# Swapping side chains on a minibinder for elongation factor G

The target is elongation factor G from Aquisphaera giovannonii.

Target sequence: MALWTVDREFDQPIRHACLTASGGSYVAVFTLRLAPDLDDAAVRFVNAVEDPEVGHWALHIEEGVRAYVETRAAAGFPVGYLRVTLVEITLHPVDSQPYRFREAAVMAMTQAFEAVGVELS

Starting binder: SRRERIRKAFEKQYSELIKLIEEKGASEEYKKKAEEIRKEFEKNPDSILPALQLAELKQILKSQ

Predicted complex (target, then binder):
Amino acid sequence: MALWTVDREFDQPIRHACLTASGGSYVAVFTLRLAPDLDDAAVRFVNAVEDPEVGHWALHIEEGVRAYVETRAAAGFPVGYLRVTLVEITLHPVDSQPYRFREAAVMAMTQAFEAVGVELS
Amino acid sequence: SRRERIRKAFEKQYSELIKLIEEKGASEEYKKKAEEIRKEFEKNPDSILPALQLAELKQILKSQ
Repeated sequence: MALWTVDREFDQPIRHACLTASGGSYVAVFTLRLAPDLDDAAVRFVNAVEDPEVGHWALHIEEGVRAYVETRAAAGFPVGYLRVTLVEITLHPVDSQPYRFREAAVMAMTQAFEAVGVELS
Repeated sequence: SRRERIRKAFEKQYSELIKLIEEKGASEEYKKKAEEIRKEFEKNPDSILPALQLAELKQILKSQ
């Protein structure tokens, strides 16, 4: 079964926000950089944001990336030869929620693969 | 062909989801959602997105 990756380095921003009656709040805002890594069949996740407070949010983002990879495999369109790097994140102290970062990562991966996804032959 | 592989994957996911819905006695909402996804697939049979959506729905149902 042929693996899918991306056809070039691609930065996928995502804004996954919950709007309140008093105004907008951003719950999960970050950018994933996807790049082909043709020397390694795995999907690798790297947190490039050096702020220590980002660490546990990056874990939830990685969980979303891994969930996307699992869904692709289950559907018959597995992903590999791919590096996913968290390159930017914006935290909202009151409105940030771990589940929203996981959801946002799934959405970012979906959008990126619609834009630059390619099946390796 | 890729289109044939995509349709085969979609039909597999659809059949497995319907079977799981019946085994669990899940609400009619799951069947309605699956039918909506099938309609979207028929509009764009070159897209893998509908098969991914069905696989995700299966996972949600398994985790109840």

Every structure and binding outcome here is a computer prediction, not a measurement.

## Step 1: E56N

The starting binder is our first reference. Its E56, in helix 3, only grazes the target's T71 and V106. The predicted effect of E56N is that binding gets much weaker.

The model can no longer place the binder reliably. Asparagine is shorter, uncharged and less suited to a helix, but such faint contacts do not explain so large a loss.

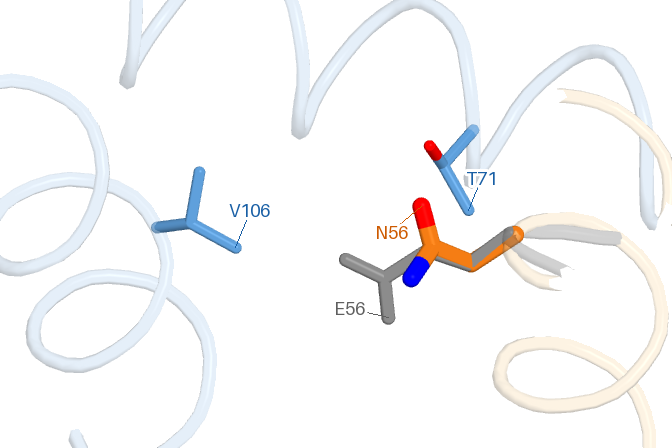
E56N overlaid on the reference pose near T71 and V106, with the old side chain gray, the new one orange and target residues blue. These views use one predicted model apiece and draw its polar contacts as dashes; the description keeps to bonds found in a majority of the models.

## Step 2: I48T

The binder's I48, in helix 3, rests against F77 in a target loop. In this model, I48T appears to leave the binder much better at binding the target.

T48 keeps F77, reaches the target's W4 and hydrogen-bonds to its R72. Nearby, the binder's S47 gains a hydrogen bond to target E114, while its L49 meets T110 and its A51 meets F77. A smaller side chain with a hydroxyl probably lets this whole stretch settle closer. T48 is carried forward in the new reference.

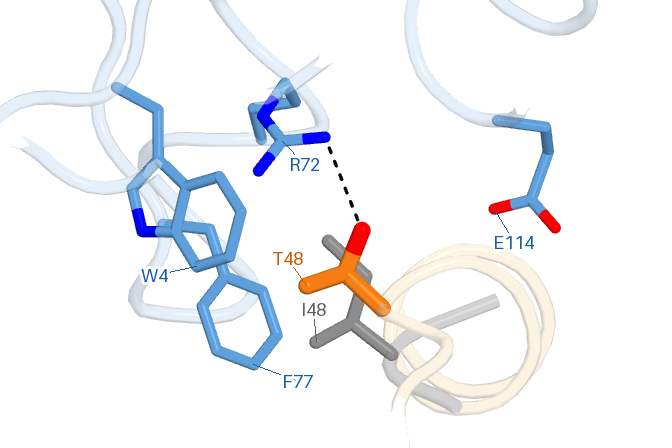
I48T with target residues W4, R72, F77 and E114.

## Step 3: T48Q

The binder's T48 touches target W4 and F77 and hydrogen-bonds to R72. With T48Q, predicted binding suffers badly.

Q48 keeps the same partners, but the binder's S47 loses target E114, and its L49 loses T110 and E114. The longer side chain may push its neighbors away, so the hydrogen bond to R72 is not enough by itself. T48 stays.

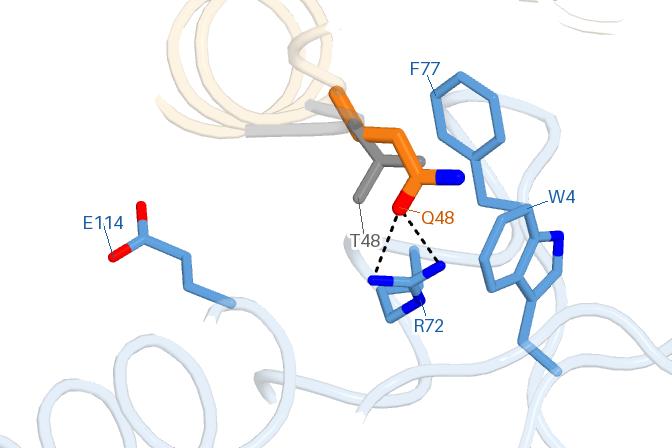
T48Q with target residues W4, R72, F77 and E114.

## Step 4: A55P

The binder's A55, in helix 3, lies against target A75. If A55P is introduced, the predicted verdict for binding is severe impairment.

P55 touches target A74 as well as A75, so contact is not lacking. Proline cannot donate a backbone hydrogen bond and probably distorts the helix. The reference keeps A55.

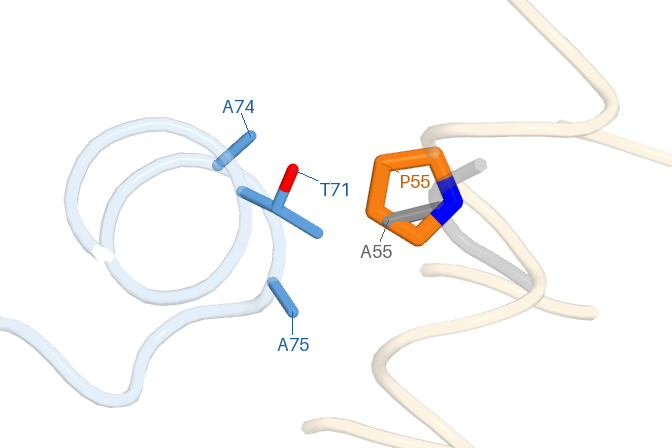
A55P with target residues T71, A74 and A75.

## Step 5: A51V

The binder's A51, in helix 3, meets the ring of target F77. The likely effect of A51V is that predicted binding gets much weaker.

V51 still meets F77, but Q13 in the binder's helix 1 loses its hold on target A74 and A75. The extra methyl groups may act as a wedge where only alanine fits. The swap is dropped.

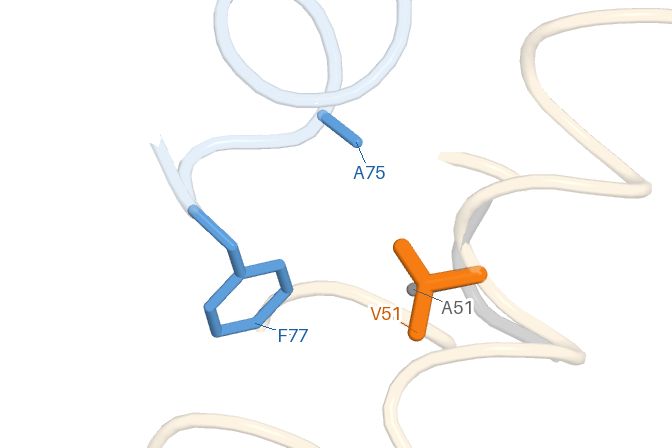
A51V with target residues A75 and F77.

## Step 6: E56P

In the present reference, the binder's E56 leans on target T71. In this model, E56P appears to leave the binder far worse at binding.

P56 has no lasting partner, and the neighboring A55 loses target A75. Proline again seems to disturb helix 3, though the asparagine result suggests that losing glutamate may matter too. E56 stays.

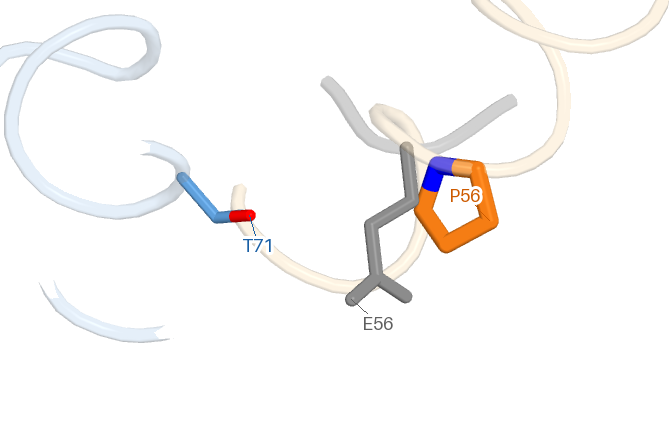
E56P with target residue T71.

## Step 7: R5N

The binder's R5, in helix 1, forms a salt bridge with E119 on a target strand. With R5N, modelled binding suffers.

N5 makes no persistent contact, and the binder's A55 slips off target A75. Asparagine lacks both the reach and the positive charge to pair with E119, which likely accounts for the loss. R5 is kept.

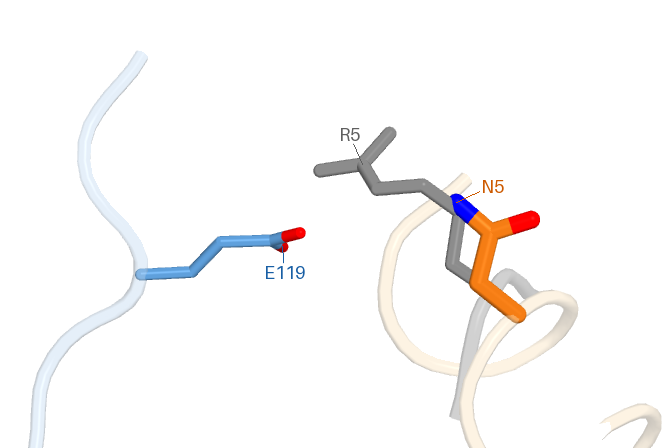
R5N with target residue E119.

## Step 8: A9I

The binder's A9, in helix 1, sits against target F77. If A9I is introduced, the expected verdict for binding is impairment.

I9 touches target G76 as well as F77, and the binder's Q13 gains a hydrogen bond to the backbone of target A75. These gains do not explain the decline, though isoleucine may be too bulky beside the loop. A9 remains.

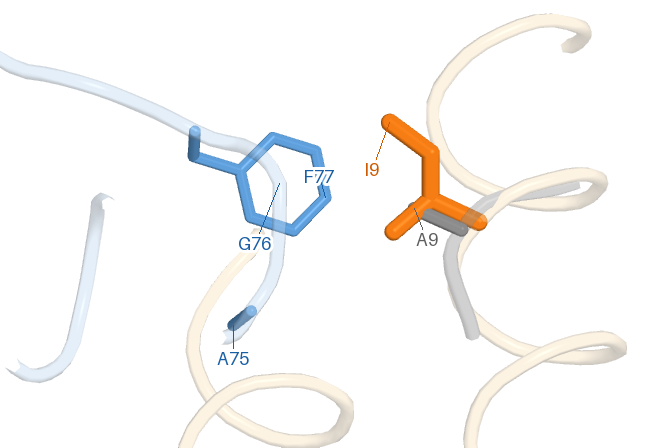
A9I with target residues A75, G76 and F77.

## Step 9: I6K and E56Y

The binder's I6, in helix 1, lies against target W4 and F77, and its E56 against T71. The expected effect of I6K with E56Y is that binding gets far weaker.

No dependable arrangement of the complex emerges. Lysine brings a charge to an aromatic patch, and tyrosine adds bulk at a sensitive position. Either could be responsible, and neither is kept.

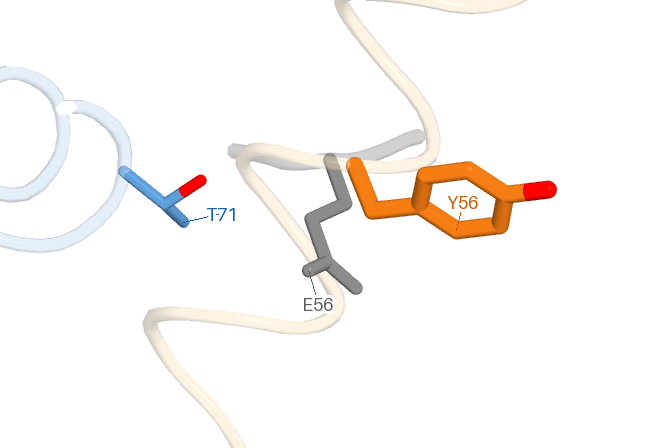
E56Y overlaid on the reference pose near target residue T71.

## Step 10: T48G and L49R

The binder's T48 engages target W4, R72 and F77, while its L49 covers T110 and E114. In this model, T48G with L49R appears to leave the binder much worse at binding.

The binder's placement becomes uncertain. Glycine removes threonine's side chain and tends to loosen a helix, while arginine replaces a hydrophobic contact with a long, charged group. Their effects cannot be separated, and both are dropped.

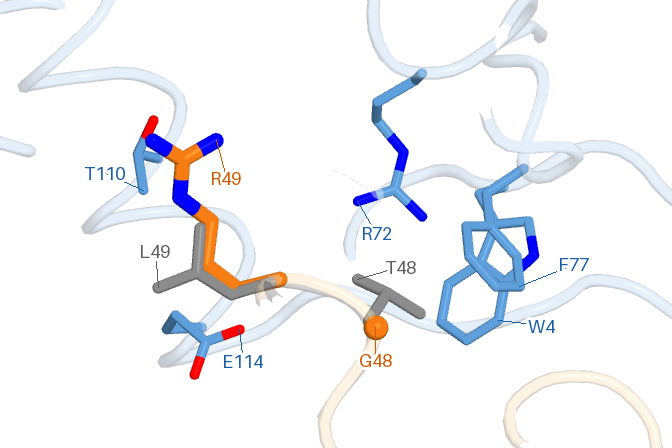
T48G and L49R overlaid on the reference pose near target residues W4, R72, F77, T110 and E114.

## Step 11: Q13E and L52E

The binder's Q13 hydrogen-bonds to the backbone of target A74 and touches A75. Its L52, in helix 3, nestles among target Y68, T71, R72, A75 and F77. With Q13E and L52E, predicted binding suffers heavily.

E13 only brushes A74 and A75. E52 forms a salt bridge with R72 but gives up leucine's other partners, and the binder's S47 and A51 lose E114 and F77. A new charge pair probably cannot repay the lost nonpolar fit and backbone bond, though the blame cannot be divided. The reference stands.

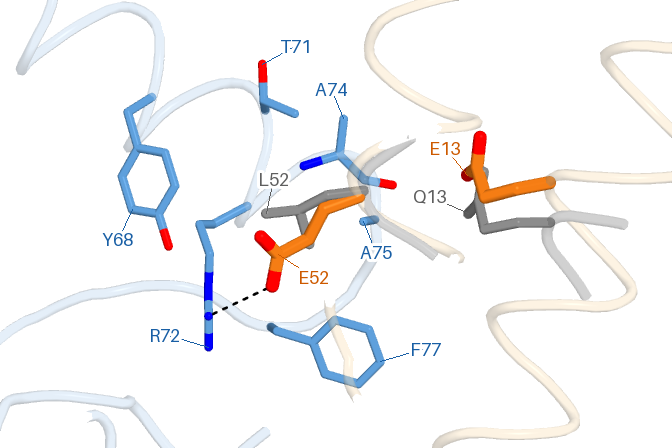
Q13E and L52E with target residues Y68, T71, R72, A74, A75 and F77.

## Step 12: T48Y and L49N

Again, the binder's T48 starts against target W4, R72 and F77, and its L49 against T110 and E114. If T48Y and L49N are introduced, the computed verdict for binding is severe impairment.

Y48 retains threonine's partners, and N49 hydrogen-bonds to E114 but leaves T110. The binder's S47, A51 and A55 all lose contacts. This resembles the crowding suspected for Q48, although N49 may contribute. Neither swap is kept.

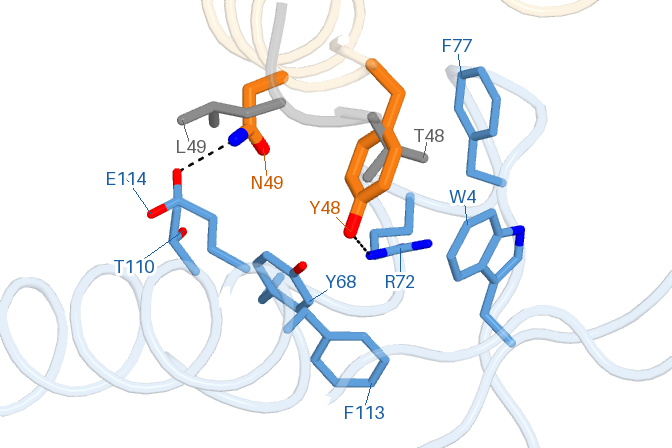
T48Y and L49N with target residues including W4, R72, F77, T110 and E114.

## Step 13: R2M and S47V

The binder's R2, in helix 1, touches target W4 and E119. Its S47, in the loop before helix 3, hydrogen-bonds to target E114. The likely effect of R2M with S47V is that modelled binding gets much weaker.

M2 keeps both partners without the charge, while V47 has no hydroxyl and loses E114. The binder's Q13, T48 and L49 also lose contacts with A75, R72 and T110, respectively. The start of helix 3 may have shifted, but neither swap is tested alone. Both are discarded.

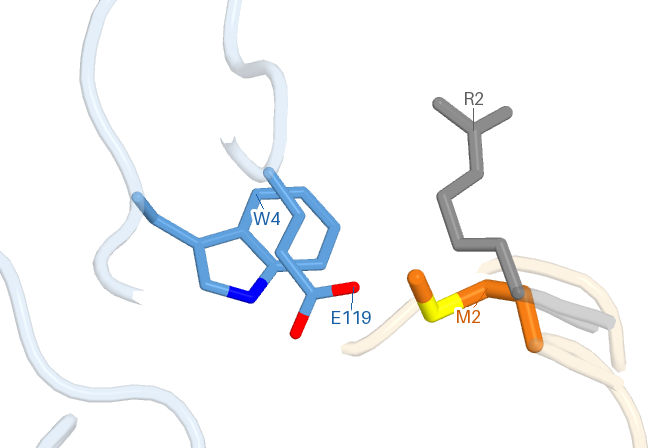
R2M with target residues W4 and E119.

## Step 14: A9T

The binder's A9 rests on target F77. In this model, A9T appears to leave the binder about as good at binding as before.

T9 touches target G76 and F77, as isoleucine did. The site seems to tolerate this smaller increase in size without rewarding it. The reference keeps A9.

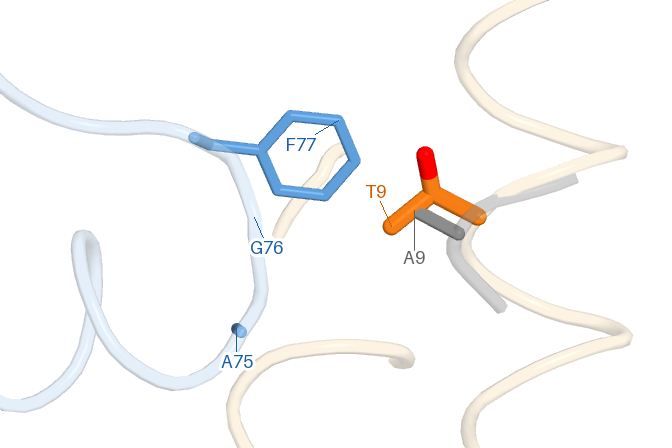
A9T with target residues A75, G76 and F77.

## Step 15: I6F

The binder's I6 contacts the rings of target W4 and F77. With I6F, predicted binding suffers.

F6 touches both rings, but the binder's S47 and T48 lose their hydrogen bonds to target E114 and R72, and its L49 leaves T110. The larger side chain may prop helix 3 away from the target. I6 stays.

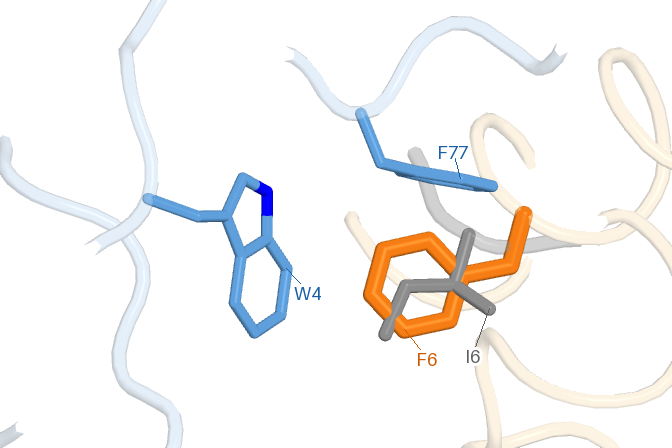
I6F with target residues W4 and F77.

## Step 16: R5A and L49F

The binder's R5 pairs with target E119, and its L49 lies across T110 and E114. If R5A and L49F are introduced, the modelled verdict for binding is a large impairment.

A5 loses the salt bridge, and F49 keeps only T110. Losing arginine was already costly in step 7, and the rigid ring may add a poor fit, though its share is unknown. The reference is unchanged.

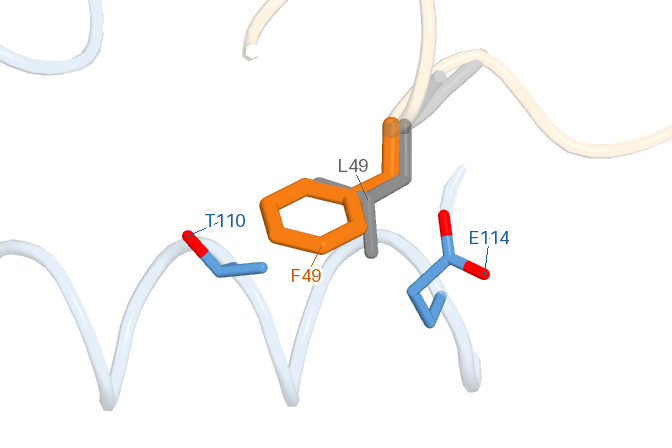
L49F with target residues T110 and E114.

## Step 17: A55V and S63K

The binder's A55 touches target A75, while its S63, at the end of helix 3, has no regular partner. The predicted effect of A55V with S63K is that binding gets stronger.

V55 spans target T71, A74 and A75, although the binder's Q13 loses its contact with A75. K63 stays clear of the interface. Valine plausibly covers this shallow helical surface better, but an indirect effect of lysine cannot be excluded. Both swaps enter the new reference.

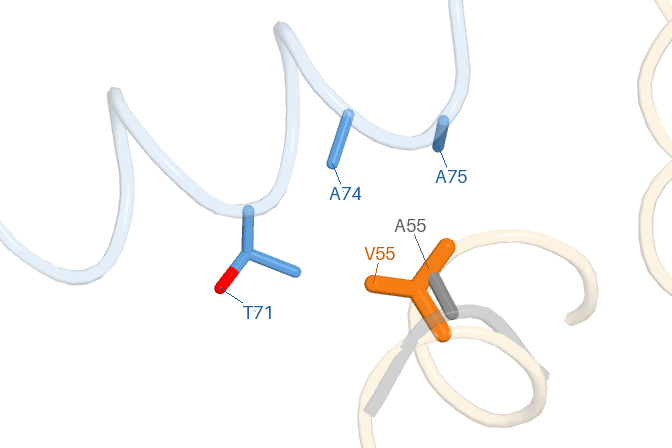
A55V with target residues T71, A74 and A75.

## Step 18: S47Q

The binder's S47 hydrogen-bonds to target E114. In this model, S47Q appears to leave the binder no better or worse at binding.

Q47 only skims E114, so this hydrogen bond seems dispensable, at least when another polar residue takes serine's place. Its loss alone is therefore unlikely to explain the earlier declines. S47 is retained.

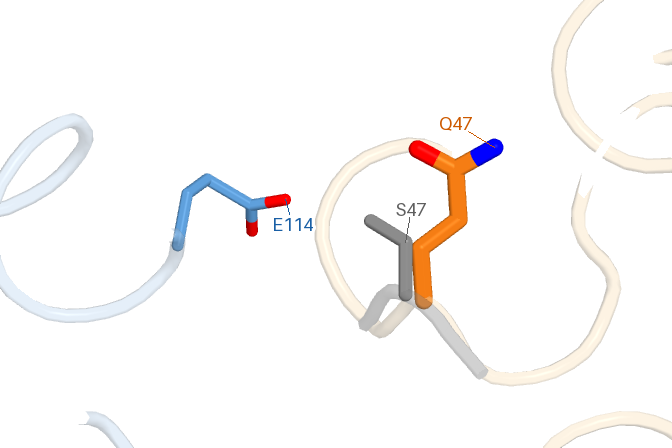
S47Q with target residue E114.

## Step 19: R5F and L52V

The binder's R5 forms its salt bridge with target E119, and its L52 fits against Y68, T71 and R72. With R5F and L52V, predicted binding suffers greatly.

The model finds no trustworthy way to seat the binder. Phenylalanine cannot form the salt bridge, and valine may be too short to fill leucine's place. Both could contribute, and neither is kept.

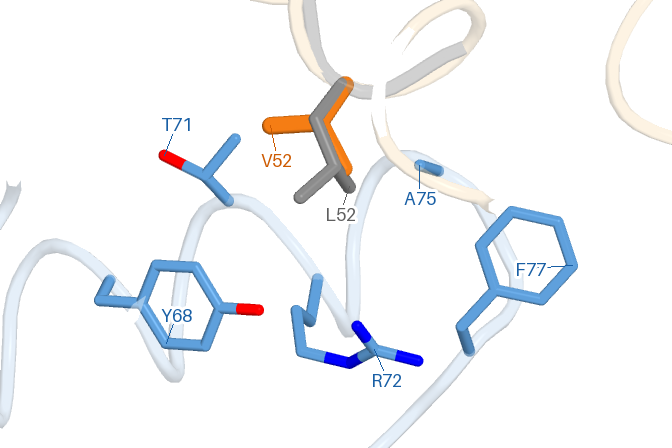
L52V overlaid on the reference pose near target residues Y68, T71, R72, A75 and F77.

## The best design

The reference from step 17 is the best overall. It carries I48T, A55V and S63K, has a confidently modelled interface, and is predicted to bind much better than the starting binder.

Final binder: SRRERIRKAFEKQYSELIKLIEEKGASEEYKKKAEEIRKEFEKNPDSTLPALQLVELKQILKKQ

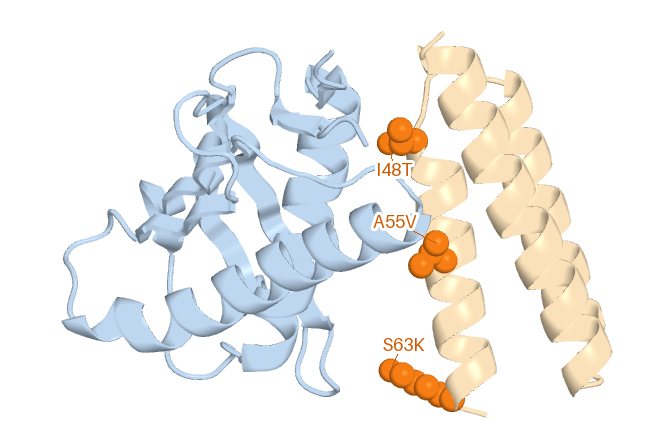
The final complex, with the target pale blue, the binder pale orange and side chains that differ from the start as orange spheres.

## What this target wants

The predictions favor closely fitted, mostly nonpolar side chains around the target's W4 and F77. On the binder, that means isoleucine at 6, alanine at 51, and alanine or threonine at 9. Threonine at 48 gives the largest predicted gain, fitting against both rings while hydrogen-bonding to target R72.

Along the target's helices, they favor binder L52 against Y68, T71 and R72, L49 against T110 and E114, and probably V55 against T71, A74 and A75. These preferences rest largely on paired swaps and are less certain.

Among polar residues, the binder's R5 is worth keeping for its salt bridge to target E119. The best design also retains R2 beside target W4 and E119, and Q13 bonded to the backbone of A74. Position 47 accepts serine or glutamine. Every variant replacing the binder's E56 fares much worse in the model, although its sparse contacts do not show why.

The predictions argue against proline within helix 3, extra bulk at binder positions 6, 48 and 51, a residue as large as isoleucine at 9, and probably charges in place of the hydrophobic contacts. A swap that keeps or adds contacts of its own can still lower predicted binding, so check what happens to its neighbors.